# Fitting a minibinder to free methionine-R-sulfoxide reductase

This site on free methionine-R-sulfoxide reductase posed a mixed chemical problem. Built largely from loops, it combined acidic and basic side chains with prolines, aromatic rings and exposed backbone groups. A binder had to cover nonpolar surface while offering partners to polar groups that would otherwise bond with water.

Target sequence: MHEPERQAVLEQARLQLSERLARSDGGPELLEDICRILERTVPWYDWVGIYLVEGDELVLAAWQGPAATEHVRIPIGQGICGAAAREGQTIIVPDVREDPRYLQCFLSTRSEIVVPIIRDGRVLGEIDIDSDRLAAFGEDDREFLEWVAEALATRLHQLGAGAP

Starting minibinder, 74 residues: GLDPDPVQLVVVDIDDLVRAAAAMKGSEEGRRLRREAREEIEALLRVVDADDGPDPAADYARRKAERMLRHLAQ

The two are predicted to dock like this:
């Protein structure tokens, strides 16, 4: 996909996410809607999940894709997801078959991006996206998904302070 | 319901055809690949449309197929 086409796709995704975020619903339905919008609007996002930190683990809170993953709970520090959470940094893996950290979920997956959701220096969770395309994720995806993570960080922090 | 592993692999194979056709747009080979991709997408949709009830793998395949058809129309 050429660069201008990628930008148009990500801009349309951003507009749909902005509309959803404007409804100010911060519950579990928000996470499911974010996953749904991402998977449905971006052709190279083949499986989208959001994990939340519970103790020393990342626990799958929402997802969209062809099937559930078996990696519902991932220790921080384990796999690509665990590494991103421990380091507090986005990790882009151009080829999962060449990365020894990769925890295989699906045979078709070729690349992955993991974006931590951070507020006040604390990792609250992360966005985890698998693509069936090799080297699917670049700086445009990183910037877009970090914007999504920032929007989620605000809402998750507020819920964590007052939620049951 | 559909087994998600074979479904994902079929979708990947068809997506490769769609992208190859797009890369060769305007050539005779590109037109051949476009026809082949359309036939494969339509075959996938027949399998998916025969599957009753809620099925994440079928829903995924349907979304991909419809998206690929839109790309071929461009």
């Amino acid at each position: 996909m050429h660069e201008p086409e990628r930008q148009a796709v990500l801009e349309q995704a951003r507009l749909q996410l902005s509309e959803r975020l404007a409804r100010s619903d911060g519950g579990p339905e928000l996470l499911e809607d974010i996953c749904r919008i991402l998977e449905r609007t971006v052709p190279w996002y083949d499986w989208v999940g959001i994990y939340l930190v519970e103790g020393d683990e990342l626990v799958l809170a929402a997802w969209q894709g062809p099937a559930a993953t078996e990696h519902v709970r991932i220790p921080i520090g384990q796999g690509i997801c665990g590494a991103a959470a421990r380091e507090g940094q986005t990790i882009i893996v151009p080829d999962v078959r060449e990365d020894p950290r990769y925890l295989q979920c699906f045979l078709s997956t070729r690349s992955e991006i993991v974006v931590p959701i951070i507020r006040d220096g604390r990792v609250l969770g992360e966005i985890d996206i698998d693509s069936d395309r090799l080297a699917a994720f670049g700086e445009d995806d990183r910037e877009f998904l970090e914007w999504v993570a920032e929007a989620l960080a605000t809402r998750l922090h507020q819920l964590g302070a007052g939620a049951p | 319901g559909l087994d998600p592993d074979p479904v994902q692999l079929v979708v990947v194979d068809i997506d490769d055809l769609v992208r190859a056709a797009a890369a060769m747009k305007g050539s005779e080979e590109g037109r051949r690949l476009r026809r082949e991709a359309r036939e494969e997408i339509e075959a996938l949709l027949r399998v998916v449309d025969a599957d009753d009830g809620p099925d994440p793998a079928a829903d995924y395949a349907r979304r991909k197929a419809e998206r690929m058809l839109r790309h071929l129309a461009q």

None of these binders was made or assayed, so all structures and binding effects are predictions. Each variant was built from the best design so far, called the working design, and compared with it.

## The two contacting helices and a binder loop

The first variant combined Q to S at position 8 with R to M at position 63, and scored far below the starting design. In binder helix 1, Q8 had rested against target P66 and F106 and hydrogen-bonded to S108. In helix 3, R63 had formed a salt bridge with target E39. Serine has less reach and methionine has no charge, so either edit could have mattered, but the variant could not be placed reliably on the target.

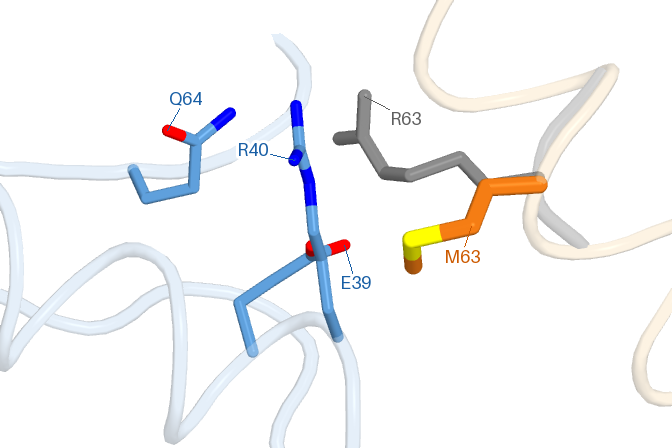
R to M at position 63, overlaid on the earlier pose, with the old side chain gray, the new one orange, and target E39, R40 and Q64 blue. These views use one predicted model apiece and draw its polar contacts as dashes; some don't hold up in repeat predictions, and the text doesn't count them.

With K to R at position 25, the modelled interaction got weaker. This binder loop residue had made no consistent target contact, and the edit preserved its charge. The variant's placement was uncertain, and the contacts offered no explanation.

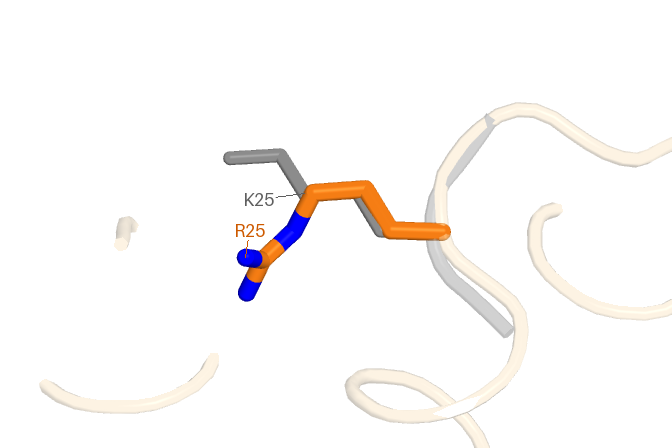
K to R at position 25, overlaid on the earlier pose, with no target residue close enough to draw.

Changing L to S at position 9 made the modelled interface deteriorate. The helix 1 leucine had lain against target S108, and no dependable pose emerged with serine. A small polar side chain probably covered less surface, and serine also favors helices less. The starting sequence remained the working design.

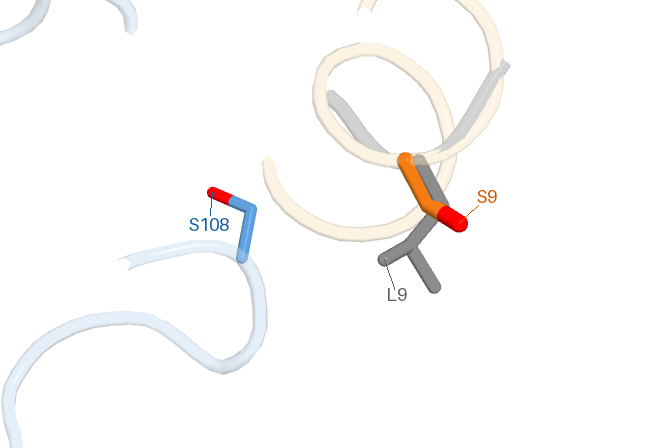
L to S at position 9, overlaid on the earlier pose beside target S108.

## Around target G65 and P66

D to E at position 5, together with P to Q at position 56, made the modelled interaction stronger, and both edits were kept. Binder E5 leaned on target L107 as the aspartate had. In helix 3, P56 had only grazed target G65 and P66, whereas Q56 packed against W63 and P66 and hydrogen-bonded to the G65 backbone. Binder Y60 meanwhile lost its hydrogen bond to target D132. Glutamine's reach and amide group offered a plausible explanation for the gain, although neither edit was tried alone.

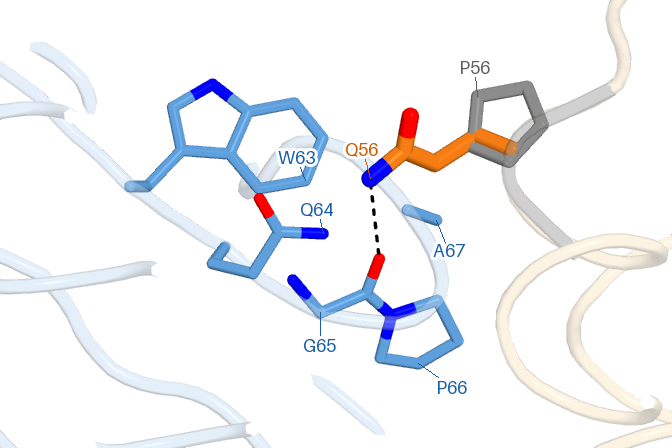
P to Q at position 56, with target W63, Q64, G65, P66 and A67.

After Y to W at position 60, the modelled interface improved, and tryptophan entered the working design. Both rings lay over target G65 and P66. Tyrosine had hydrogen-bonded to target D46, while tryptophan bonded to the D46 backbone and to E39. The broader ring may have suited this patch by combining flat packing with a different hydrogen-bond geometry, at least in this sequence background.

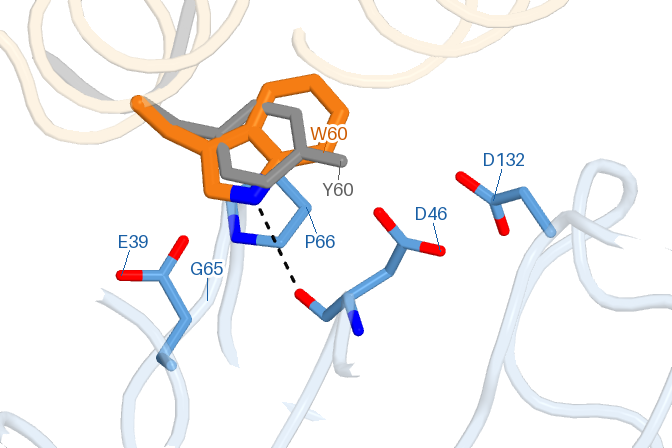
Y to W at position 60, with target E39, D46, G65, P66 and D132.

## Helix 1 opposite target D132 and R133

The variant with D to N at position 15 scored far below the working design. Binder D15 had formed a salt bridge with target R133, and the asparagine variant had no trustworthy pose. Because asparagine keeps roughly the same size while removing the charge, the result suggested that the charge pair itself mattered.

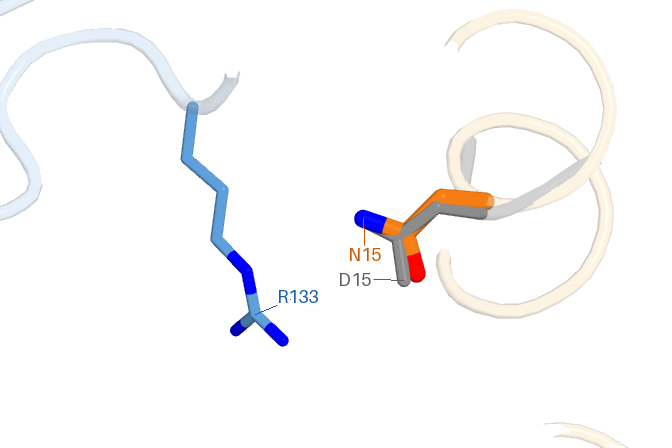
D to N at position 15, beside target R133.

When Q to G at position 8 accompanied V to Y at position 12, the modelled interaction became much weaker. Binder Q8 had contacted target P66 and hydrogen-bonded to S108, while V12 had sat against target D132. Glycine removes the side chain and can loosen a helix, and tyrosine may have been too bulky. With paired edits and an uncertain pose, the causes could not be separated, and neither edit was kept.

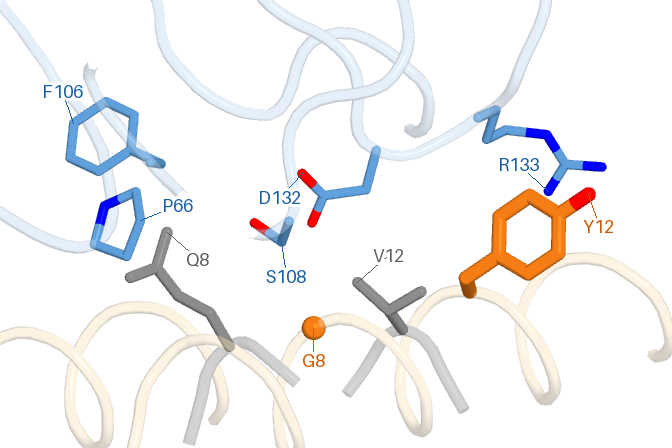
Q to G at position 8 and V to Y at position 12, with target P66, F106, S108, D132 and R133.

## Beside target P43 and A67

R to M at position 67 strengthened the modelled interaction and was carried forward. The helix 3 arginine had touched target P43 and hydrogen-bonded to the R40 backbone. Methionine gave up that bond and packed against both residues, while binder K64 gained packing against target D46. Removing a positive charge near target R40 may have outweighed the lost hydrogen bond.

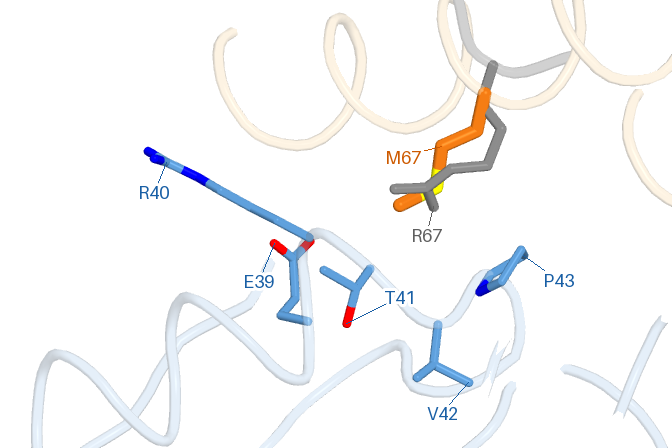
R to M at position 67, with target E39, R40, T41, V42 and P43.

With P to I at position 4, the modelled interface deteriorated sharply, so proline stayed. Binder P4 had contacted target A67, and isoleucine reached P66 as well, but a hydrogen bond between binder R63 and target Q64 disappeared. These changes hardly explained so large a loss. Proline's rigidity may have helped to shape the start of helix 1.

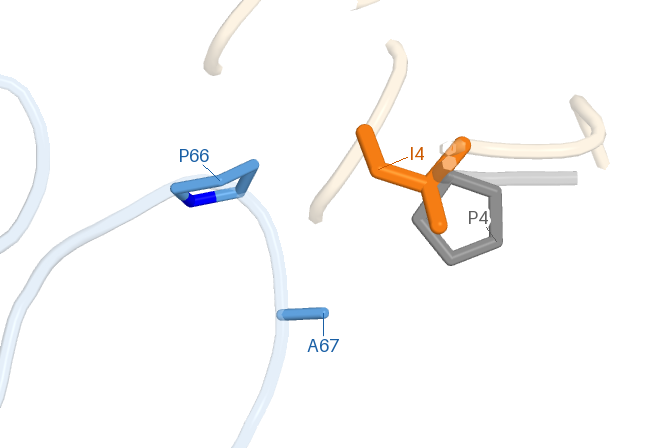
P to I at position 4, beside target P66 and A67.

## Along helix 1 and the end of helix 3

A variant pairing V to A at position 12 with H to Q at position 71 scored above the working design and replaced it. Alanine retained valine's contact with target D132. Binder H71 had brushed target E5, whereas Q71 had no lasting partner. Elsewhere, binder Q8 gained packing against target F106, and binder W60 against target D46. A smaller residue at position 12 may have let the helices settle closer, but the gain could not be assigned to either edit.

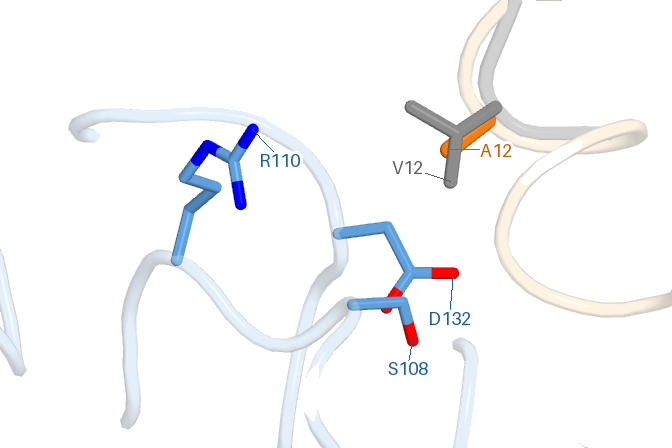
V to A at position 12, with target S108, R110 and D132.

Combining E to D at position 5 with D to P at position 15 left the modelled interaction far weaker, and both were discarded. Binder E5 had touched target L107, and D15 had paired with target R133. The variant's own contacts could not be established. Proline both removes the charge and tends to break a helix, making it the likelier cause, although the shorter acid at position 5 could have contributed.

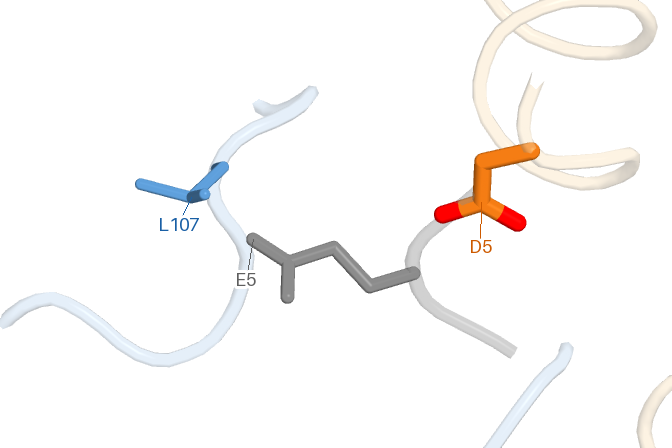
E to D at position 5, overlaid on the earlier pose beside target L107.

A to R at position 22 scored about level with the working design and was not adopted. Alanine had no regular target partner, while arginine formed a salt bridge with target E5. The cost of restraining a long side chain and displacing water may have offset the new attraction.

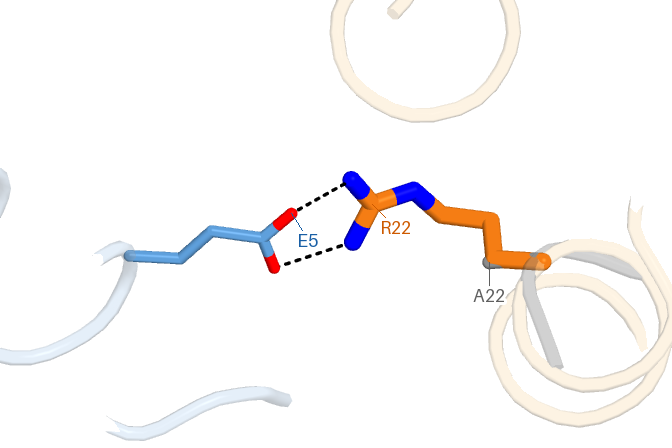
A to R at position 22, beside target E5.

## Helix 3 across target E39, D46 and P66

Q to W at position 56 and K to N at position 64 together made the modelled interface deteriorate greatly. Binder Q56 had packed against target W63 and bonded to the G65 backbone. Binder K64 had hydrogen-bonded to the backbones of target P43 and Y45, besides packing and forming a salt bridge with D46. Short, neutral asparagine seemed unlikely to sustain that network, and tryptophan may have crowded its site. No reliable pose was found, and the individual effects remained unresolved.

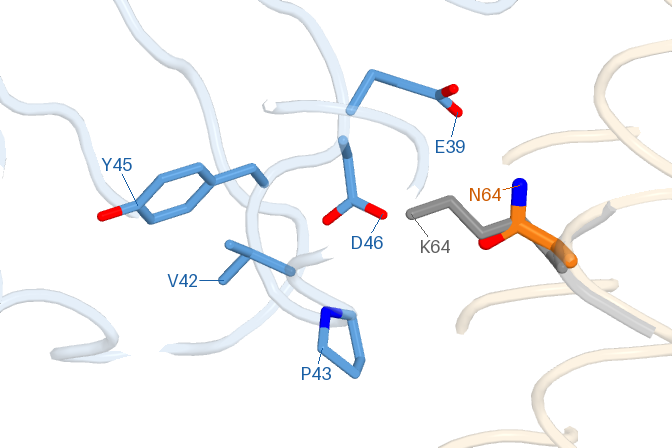
K to N at position 64, overlaid on the earlier pose with target E39, V42, P43, Y45 and D46.

After R to Q at position 63, the modelled interaction got weaker, and arginine was retained. Glutamine still lay against target R40 but lost the salt bridge to E39, and binder W60 lost its packing against target D46. Arginine's attraction to E39 apparently outweighed any repulsion from R40.

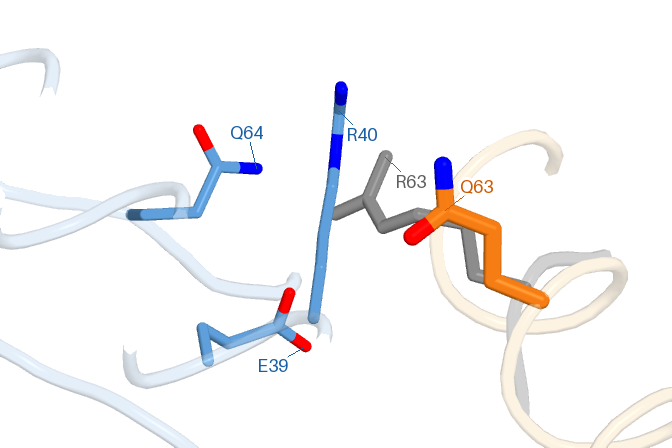
R to Q at position 63, with target E39, R40 and Q64.

A to G at position 61 left the modelled interface essentially unchanged. Neither residue engaged the target consistently, and the helix seemed to tolerate the added flexibility. The working design kept alanine.

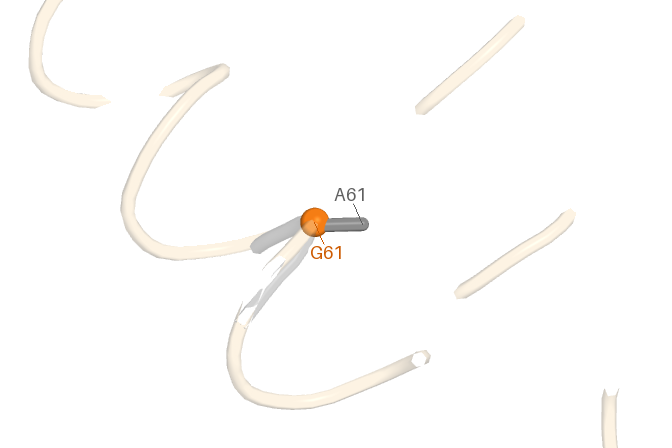
A to G at position 61, with no target residue close enough to draw.

With M to S at position 67, the modelled interaction held about steady, and methionine stayed. It had packed against target P43, which serine only skimmed. This suggested that the earlier gain here owed more to removing arginine than to methionine's packing.

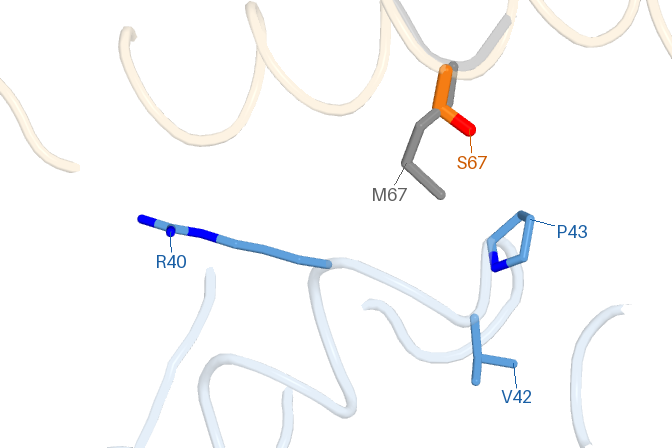
M to S at position 67, with target R40, V42 and P43.

The variant with A to L at position 57 scored roughly even with the working design and was set aside. Alanine's backbone had hydrogen-bonded to the backbone of target P66. Leucine packed against P66 instead, and binder W60 lost packing against target D46. The gains and losses may have cancelled.

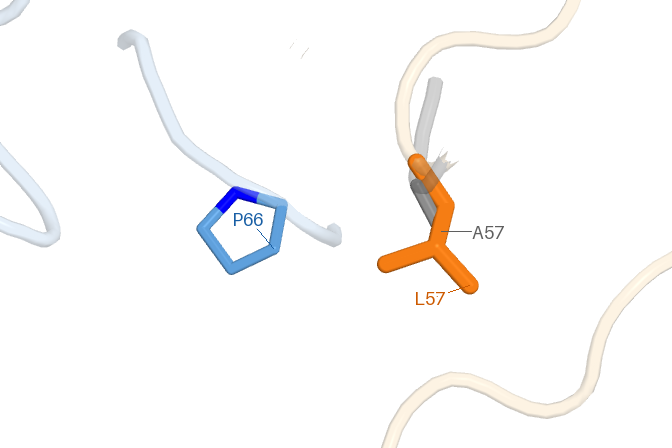
A to L at position 57, beside target P66.

W to Y at position 60 made little difference to the modelled interaction, and tryptophan remained. Tyrosine still covered target G65 and P66 and hydrogen-bonded to D46, but lacked the E39 bond and the D46 packing. The contacts did not explain why reversing an earlier gain cost so little. Tryptophan's advantage may have depended on the surrounding sequence, which had since changed.

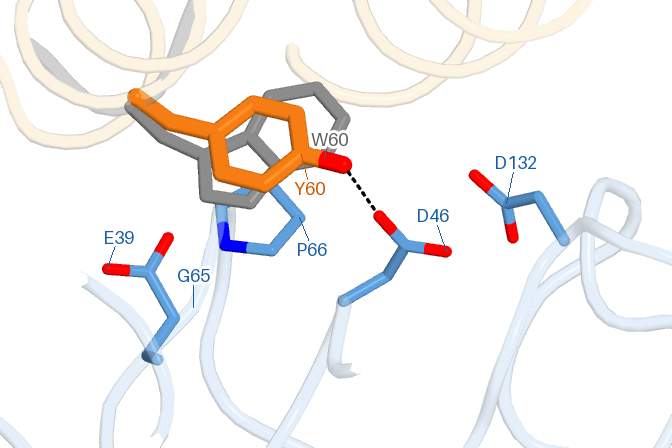
W to Y at position 60, with target E39, D46, G65, P66 and D132.

## The whole interface

The best design carried D to E at position 5, V to A at position 12, P to Q at position 56, Y to W at position 60, R to M at position 67 and H to Q at position 71. It scored far above the start, and its interface was predicted with confidence.

Final sequence: GLDPEPVQLVVADIDDLVRAAAAMKGSEEGRRLRREAREEIEALLRVVDADDGPDQAADWARRKAEMMLRQLAQ

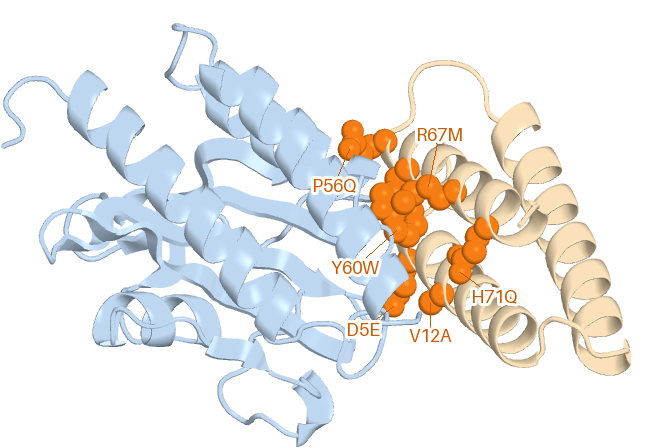
The final complex, with the target pale blue, the binder pale orange, and side chains that differ from the start as orange spheres.

On helix 1, the predictions favored an acid at position 15 facing target R133, proline at position 4 beside target A67, and leucine at position 9 against target S108. Glutamine at position 8 and a small residue at position 12 also appeared suitable, though that evidence came from paired edits.

On helix 3, they favored tryptophan or tyrosine at position 60 over target G65 and P66, arginine at position 63 opposite target E39, and an uncharged residue at position 67 near target R40 and P43. Binder Q56 and K64 supplied bonds to the target backbone, with K64 also pairing with target D46, although neither was varied alone.

The predictions argued against neutralizing position 15 or 63, putting isoleucine at position 4, or shrinking position 9 to serine. New side-chain contacts at positions 22 and 57 brought no predicted benefit.